The binder covered a surface of the target, a bacterial VapC family toxin from a type II toxin-antitoxin system, where a loop rich in proline and basic residues ran into a short helix. Whether a change strengthened, weakened or preserved binding was decided by computation, and the structures too were modelled rather than measured.

Target sequence: MKGHAGDAPSRGYLLDTNVVSEARKPRPHPSVQEFLISVSDSHTYISVLTIGELRKGISKLGADPRAHDISLWVDGLIEQYADNILGVDSGIATLWGQLSADRSRPMTDTLLAATAIHHQLTFVTRNIADFRGLSIRIVNPWESIREPG

Starting design, a 75-residue minibinder: NRSGRLYRLTRDEIEEINRLIYELMQRARARGDEDLANRVFRAHQVFVELKRGPYPVREVDEFRRALRELKRLLA

A model of the two together, with the target as the first chain:
Amino acid sequence: MKGHAGDAPSRGYLLDTNVVSEARKPRPHPSVQEFLISVSDSHTYISVLTIGELRKGISKLGADPRAHDISLWVDGLIEQYADNILGVDSGIATLWGQLSADRSRPMTDTLLAATAIHHQLTFVTRNIADFRGLSIRIVNPWESIREPG
Amino acid sequence: NRSGRLYRLTRDEIEEINRLIYELMQRARARGDEDLANRVFRAHQVFVELKRGPYPVREVDEFRRALRELKRLLA
């Protein structure tokens, strides 16, 4: 059971790349659909790192015909999120340094965690195990989370 | 209708549509109807886009017609 009482309320959600990518699929997972409908788009964010990951994936496709369509989709994603795309500032970099001191973890994962902490957001990802040991609010929208309210 | 004119959803309309889309998703999930749930999700994605600014009245009307159809199917 996670601690509660005295915790600051979450100010919204930071979506990992896998959540955003799921929404693009012709038939996204039903639980992810319900999650995305249930949250306020004004309090839903992505990181500049997600944009970078998507562009890296496009570049790796090379001559694959899908690269153009995915690039257009990323352009639309940038427009959709607009001011809700969060950069990495010195505060996030400081948290990154602190979180990195005691365990080797991919830089992008630790920066995402630092971003979520800095902005008081719940991090949303399919891969919650990758963030084991970090004190962050985290949910996997592919799994129904038991909640009496 | 004001063909060719732009229309911006009002705050009241946004609140109404939010409630309707949420309710329709709950109905689709309760029936186990994944096809209708997916259609409701796509309508939500269009709605998020329409909230950003004014769109041609035709596009807003088309969206509302799609919502009415979903409401009827999920009655």

The target's loop ran from Lys25 to Pro28, and the following helix exposed Pro30, Gln33, Glu34, Leu36 and Ile37. Its Ala23 lay just before the loop, with Asp41, Glu79 and Gln80 toward the other end of the site. The binder's first helix lay against the target's helix, while its second spanned the site. Each candidate was made from the working design, the best so far, and compared with it.

## Candidate 1: Gln45 to Phe

The Gln45 to Phe variant was predicted to bind far less tightly than the working design. Gln45, in the binder's second helix, only grazed the target's Ala23. The ring rested against that alanine, while the binder's Gln26 lost its hydrogen bond to the target's Glu34. These contacts did not explain so large a loss, though the position may suit a rigid ring poorly.

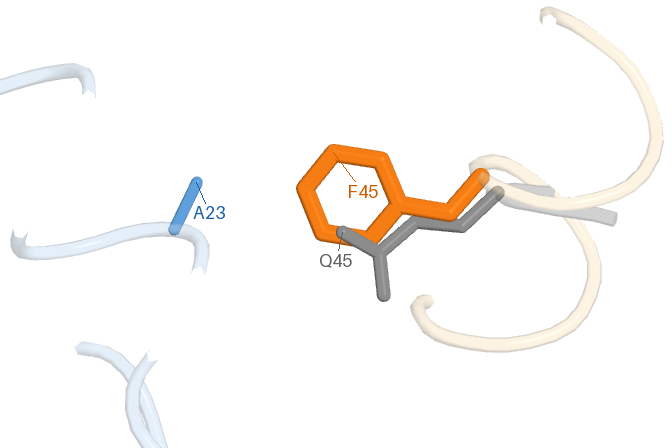
Gln45 to Phe beside the target's Ala23, with the old side chain gray, the new one orange and target residues blue. Dashes in these pictures mark polar contacts in a single prediction; a bond that most other predictions lack is treated as absent in the text.

## Candidate 2: Phe41 to Arg

With Phe41 changed to Arg, the modelled binder held the target less firmly. Phe41, in the second helix, nestled among the target's Ala23, Pro28, Gln33, Leu36 and Ile37. Arginine kept only Gln33, touching it and making a backbone hydrogen bond. The binder shifted, trading some polar contacts for others. A charged side chain was probably a poor match for this largely nonpolar patch.

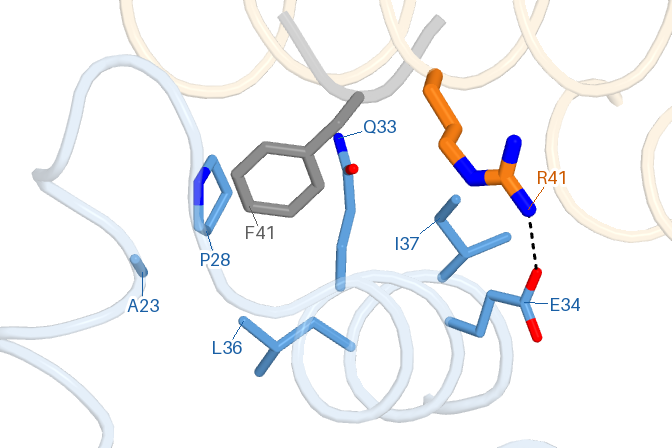
Phe41 to Arg, with the target's Ala23, Pro28, Gln33, Leu36 and Ile37.

## Candidate 3: Asn38 to Phe

Changing Asn38 to Phe destabilized the predicted complex. From the second helix, Asn38 hydrogen-bonded to the target's Gln33 and the backbone of its Pro26. Phenylalanine, unable to make such bonds, lay against Pro26, Arg27 and Pro28 instead, and the binder's Arg42 lost part of its hold on that loop. The added packing apparently did not compensate.

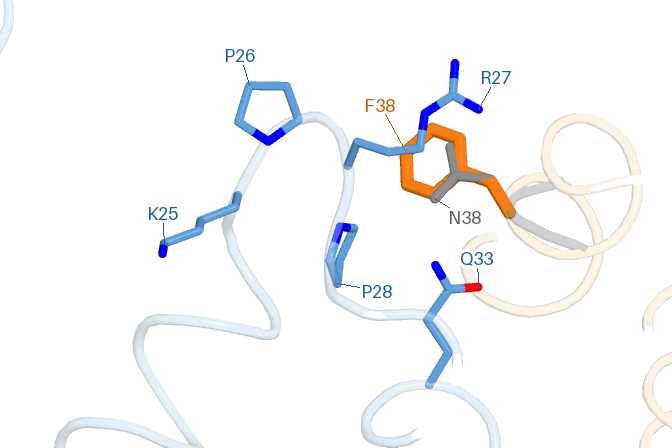
Asn38 to Phe, with the target's Pro26, Arg27, Pro28 and Gln33.

## Candidate 4: Val48 to Ala

The Val48 to Ala variant had a lower predicted affinity than the working design. Val48, farther along the second helix, leaned on the target's Asp41, whereas alanine scarcely reached Asp41 or Gln80. The binder's Lys51 now pressed against Asp41, but valine's bulk seemed useful even among polar neighbours.

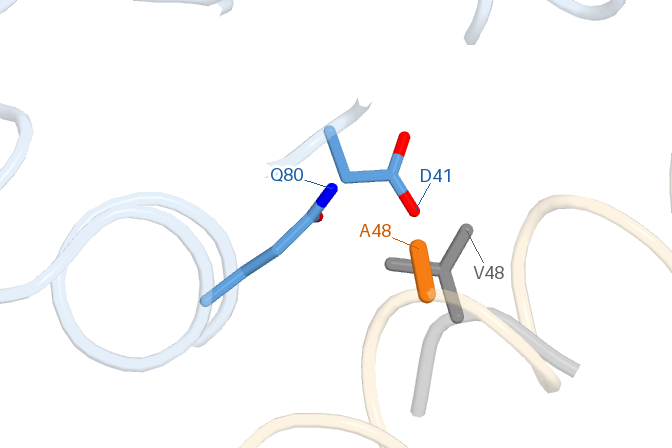
Val48 to Ala, with the target's Asp41 and Gln80.

## Candidate 5: Phe41 to Leu

With Leu in place of Phe41, the binder was expected to hold the target less firmly. It adopted a different pose, in which leucine met only the target's Gln33, through packing and a backbone hydrogen bond. Since leucine is also nonpolar, the patch probably needed the ring's broad, flat shape too.

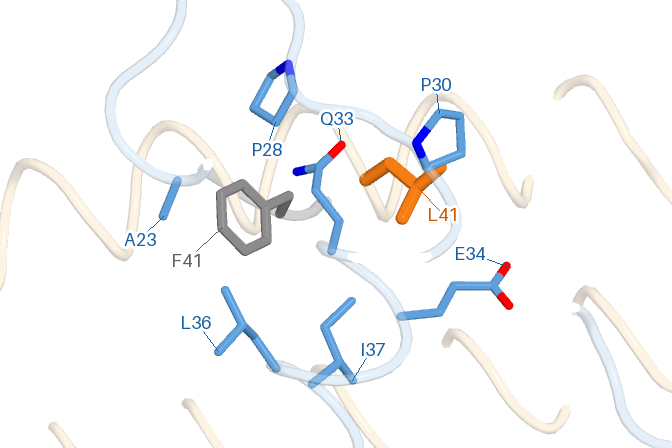
Phe41 to Leu, with the target's Ala23, Pro28, Gln33, Leu36 and Ile37.

## Candidate 6: Phe41 to His

The change of Phe41 to His greatly destabilized the computed complex. The binder could not be placed reliably, so no new contacts could be read. Histidine is aromatic but smaller and more polar, which may have made it a poor substitute between the target's Pro28 and Ile37.

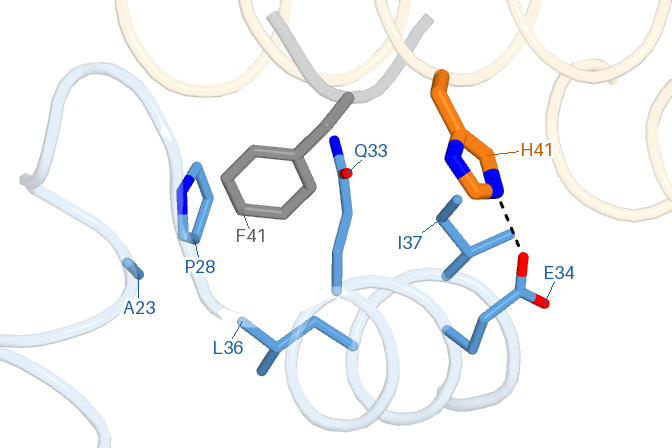
Phe41 to His, with the target's Ala23, Pro28, Gln33, Leu36 and Ile37.

## Candidate 7: Asn38 to Lys

The Asn38 to Lys variant was predicted to bind much more weakly than the working design. The bonds to the target's Pro26 and Gln33 disappeared, the binder sat differently, and lysine found no lasting partner. A long, positive side chain may have been unwelcome beside the target's basic loop.

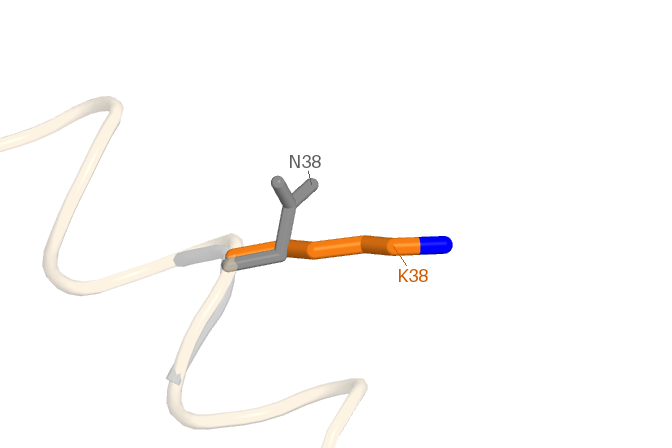
Asn38 to Lys, with the old binder laid onto the new pose and no target residue near enough to draw.

## Candidate 8: Ile21 to Ala

With Ile21 changed to Ala, the binder's modelled hold was far weaker. Both side chains touched the target's Ile37 from the first helix, but a methyl group buries much less nonpolar surface. The binder's Lys51 also lost its salt bridge to the target's Asp41. New contacts from the binder's Asn18, Met25 and Arg29 apparently could not make up the difference.

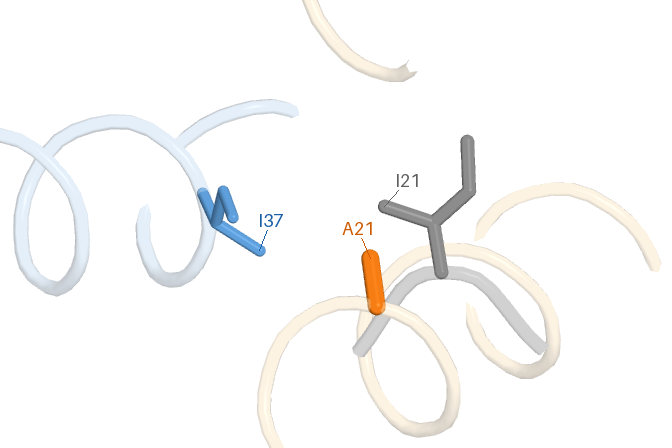
Ile21 to Ala beside the target's Ile37.

## Candidate 9: Asn38 to Gln

Changing Asn38 to Gln made the predicted complex less stable. Glutamine kept the hydrogen bonds to the target's Pro26 backbone and Gln33, and the binder's Tyr22 gained contact with the target's Ile37, so the contacts gave no explanation. Perhaps the shorter asparagine fitted with less strain, as every replacement tried here was larger.

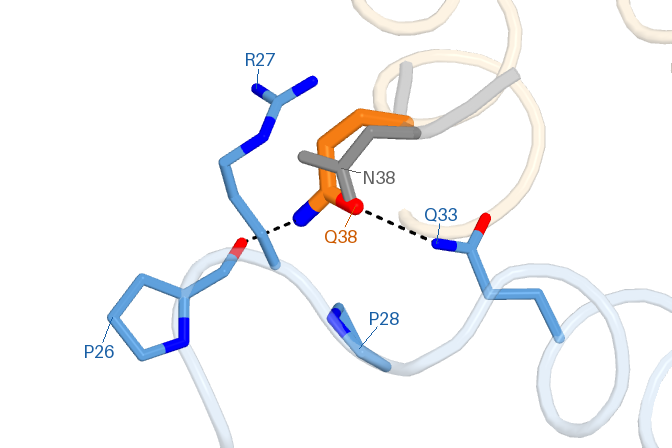
Asn38 to Gln, with the target's Pro26, Arg27, Pro28 and Gln33.

## Candidate 10: Phe41 to Gln

The Phe41 to Gln variant was expected to bind far less tightly than the working design. As with histidine, no dependable arrangement of the complex emerged. A flexible amide presumably could not replace the ring's packing against the target's Ala23, Pro28, Leu36 and Ile37.

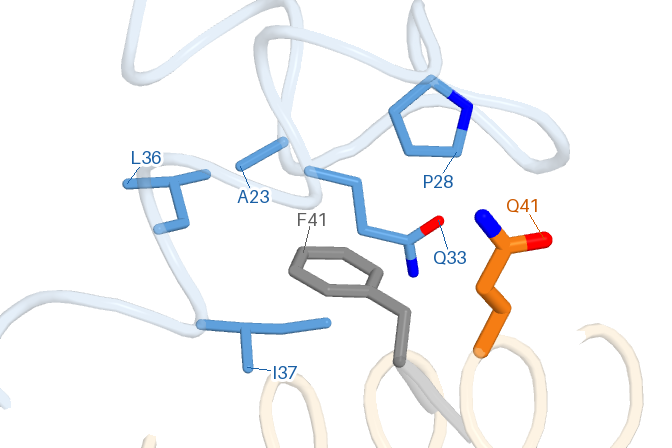
Phe41 to Gln, with the target's Ala23, Pro28, Gln33, Leu36 and Ile37.

## Candidate 11: Asp35 to Glu

With Asp35 changed to Glu, the modelled binder held the target about as firmly. Either acid, near the start of the second helix, formed a salt bridge with the target's Arg27, whose flexibility probably absorbed the extra length. The binder's Gln45 gained a hydrogen bond to the target's Ala23 backbone. The working design kept Asp35.

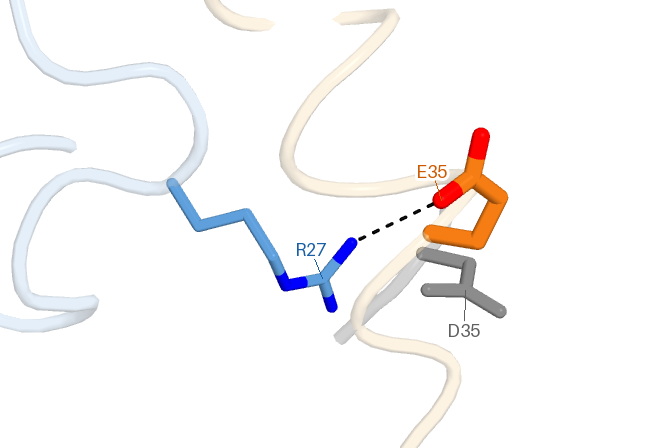
Asp35 to Glu beside the target's Arg27.

## Candidate 12: Asp35 to Asn

Changing Asp35 to Asn left the predicted stability essentially unchanged. The salt bridge to the target's Arg27 became a hydrogen bond, and the binder's Glu49 came near the like-charged Glu79 of the target. A polar partner for Arg27 seemed sufficient, with or without charge. This change was not kept either.

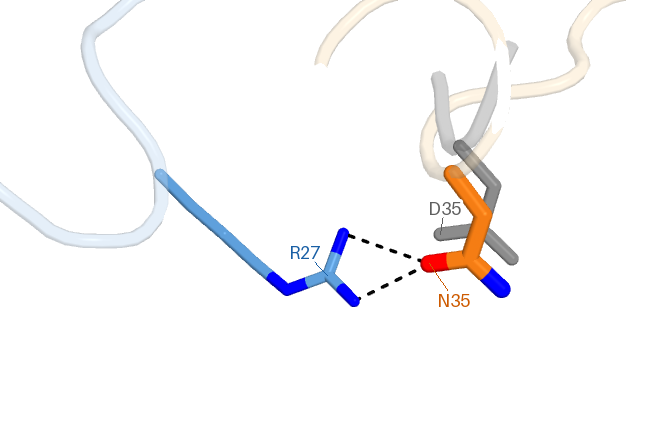
Asp35 to Asn beside the target's Arg27.

## Candidate 13: Ala37 to Lys

The Ala37 to Lys variant was predicted to bind far less tightly than the working design. Ala37, in the second helix, only brushed the target's Gln33. Lysine made no consistent contact, and the binder took a different pose. Its charge may have been hard to accommodate where the target's helix approached.

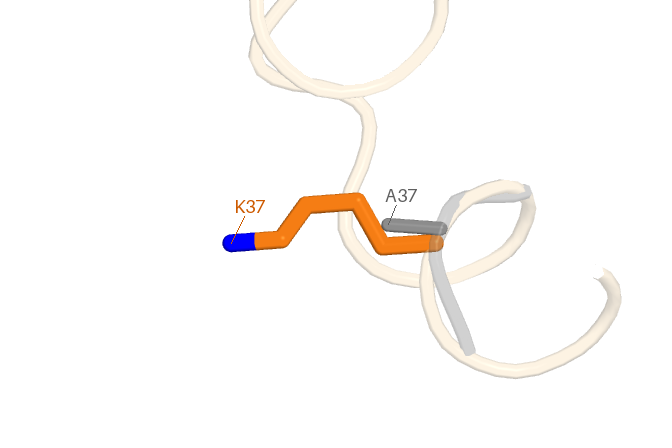
Ala37 to Lys, with the old binder laid onto the new pose and no target residue within drawing range.

## Candidate 14: Tyr22 to Lys

With Tyr22 changed to Lys, the modelled binder held the target more firmly. Both residues, in the first helix, only skimmed the target's Ile37 and Ser38, and the binder's Gln26 lost its hydrogen bond to the target's Glu34. The contacts did not account for the gain, although a positive charge might suit a rim near the target's acidic Glu34 and Asp41. Lys22 was carried forward in the new working design.

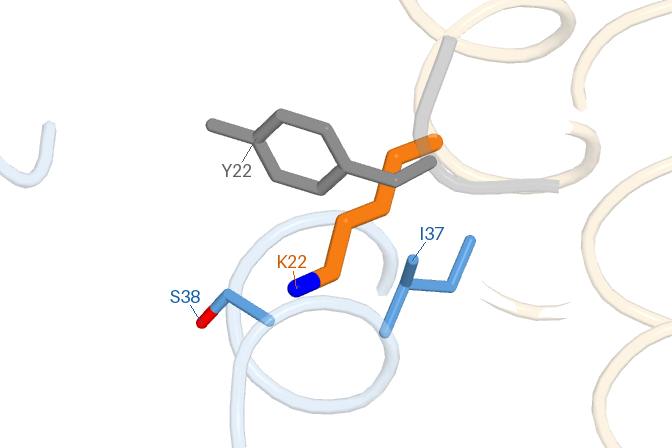
Tyr22 to Lys, with the target's Ile37 and Ser38.

## Candidate 15: Gln45 to Tyr

Changing Gln45 to Tyr greatly destabilized the predicted complex. Glutamine's light touch on the target's Ala23 gave way to no stable contact. The binder's Arg42 also lost its hydrogen bonds to the backbone of the target's Ala23 and Lys25, and its packing against Pro28. Together with phenylalanine, this suggested that bulky rings fitted badly here.

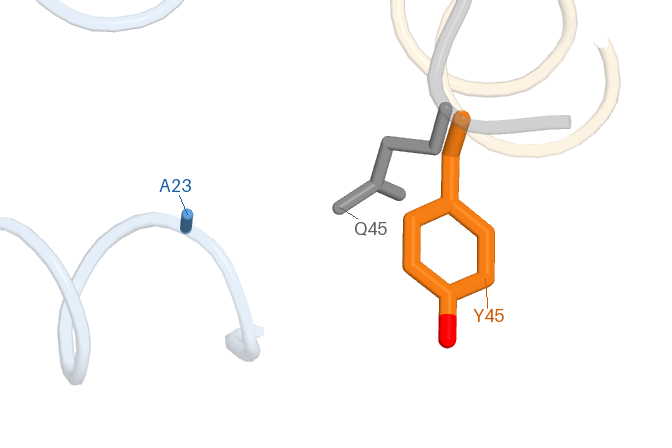
Gln45 to Tyr beside the target's Ala23.

## Candidate 16: Phe41 to Leu alongside Lys22

The Phe41 to Leu variant, now carrying Lys22, had a far lower predicted affinity than the working design. Leucine touched the target's Pro30 and Gln33 but left the rest of the ring's patch. The binder shifted, and despite new contacts elsewhere, its Asp35 and Asn38 lost their polar links to the target. The ring thus seemed to help position its neighbours.

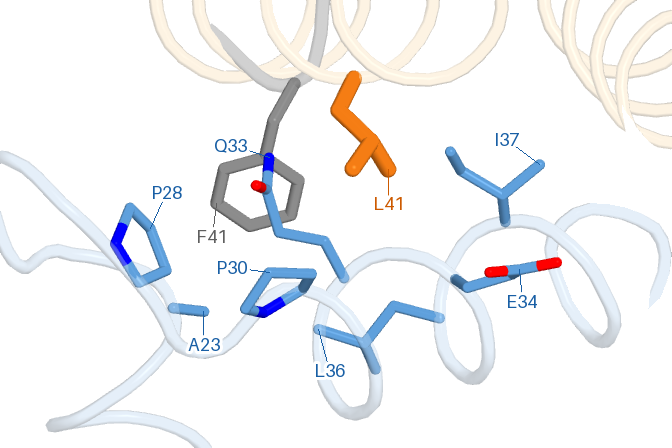
Phe41 to Leu, with the target's Ala23, Pro28, Pro30, Gln33, Leu36 and Ile37.

## Candidate 17: His44 to Tyr

With His44 changed to Tyr, the binder was expected to hold the target about as firmly. His44, in the second helix, rested on the target's Ile37. Tyrosine also reached Leu36 and Ser40 and hydrogen-bonded to the Leu36 backbone. However, the binder's Arg42 lost touch with the target's Ala23 and Pro28, and its Val48 with Asp41. Gains and losses may have cancelled, and His44 stayed.

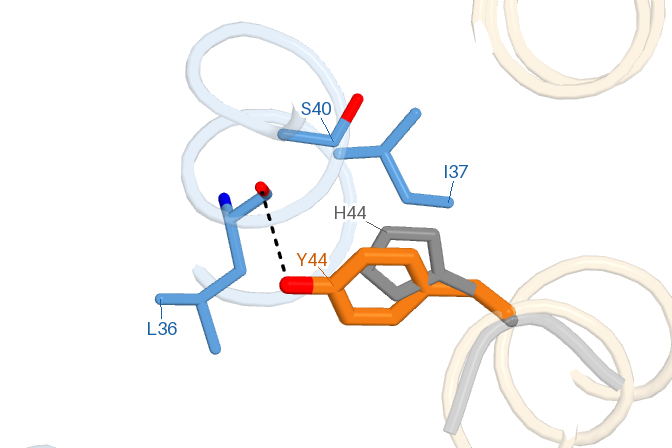
His44 to Tyr, with the target's Leu36, Ile37 and Ser40.

## Candidate 18: Arg42 to Lys

Changing Arg42 to Lys left the computed complex about as stable. From the second helix, arginine hydrogen-bonded to the backbone of the target's Ala23, Lys25 and Pro26. Lysine kept the Lys25 and Pro26 bonds and lay against Pro26 instead of Pro28, while the binder's Phe41 lost contact with Ala23. Either long, basic donor seemed to suit the loop's carbonyls. Arg42 was retained.

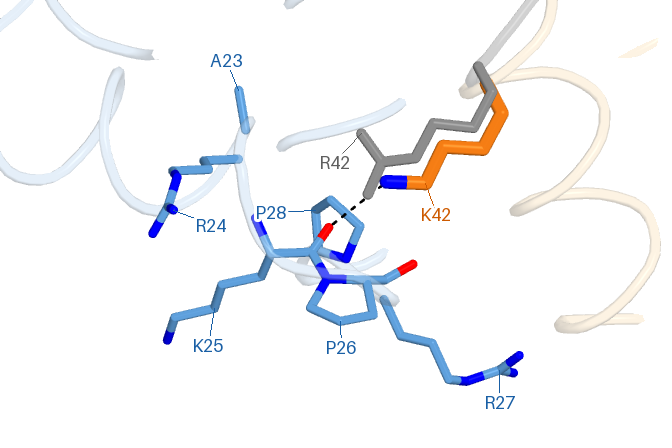
Arg42 to Lys, with the target's Ala23, Lys25, Pro26 and Pro28.

## Candidate 19: Ala37 to Met

The Ala37 to Met variant was predicted to bind more tightly than the working design. Where alanine had hardly reached the target's Gln33, methionine settled against its Pro30 and Glu34. The binder's Met25 also met the target's Glu34, the binder's own Glu34 met Pro30, and its Gln45 bonded to the Ala23 backbone. Methionine is about as long as lysine, so uncharged packing was probably what distinguished them. Met37 was kept.

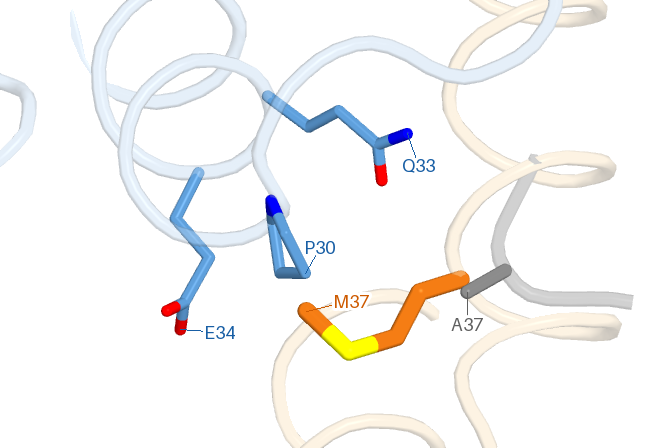
Ala37 to Met, with the target's Pro30, Gln33 and Glu34.

## What the target wanted from a binder

The best design combined Tyr22 to Lys with Ala37 to Met. It was predicted to bind far more tightly than the starting design, through a confidently modelled interface in which Lys22 now lay against the target's Ile37 and Ser38.

Final design: NRSGRLYRLTRDEIEEINRLIKELMQRARARGDEDLMNRVFRAHQVFVELKRGPYPVREVDEFRRALRELKRLLA

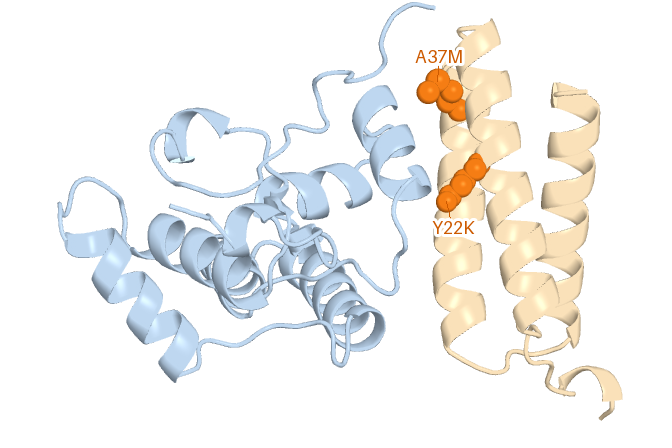
The whole final complex, with the target pale blue, the binder pale orange and the changed side chains as orange spheres.

The predictions favored a nonpolar core, with the binder's Phe41 between the target's loop and helix, Ile21 against the target's Ile37, and Met37 over the target's Pro30 and Glu34. Around it, they favored a short amide at binder position 38, a basic hydrogen-bond donor at 42, valine's bulk at 48 and lysine over tyrosine at 22. Position 35 accepted Asp, Glu or Asn, and 44 accepted His or Tyr. The binder's Arg29 and Lys51 formed salt bridges with the target's Glu34 and Asp41, and its Arg52 bonded to the backbone of Glu79 and Gln80, but these positions were never varied.

The predictions argued against replacing the binder's Phe41, trimming Ile21 or Val48 to alanine, enlarging Asn38, or placing lysine at 37 or a bulky ring at 45. They favored added contacts where the existing ones around the nonpolar patch and the target's loop stayed intact.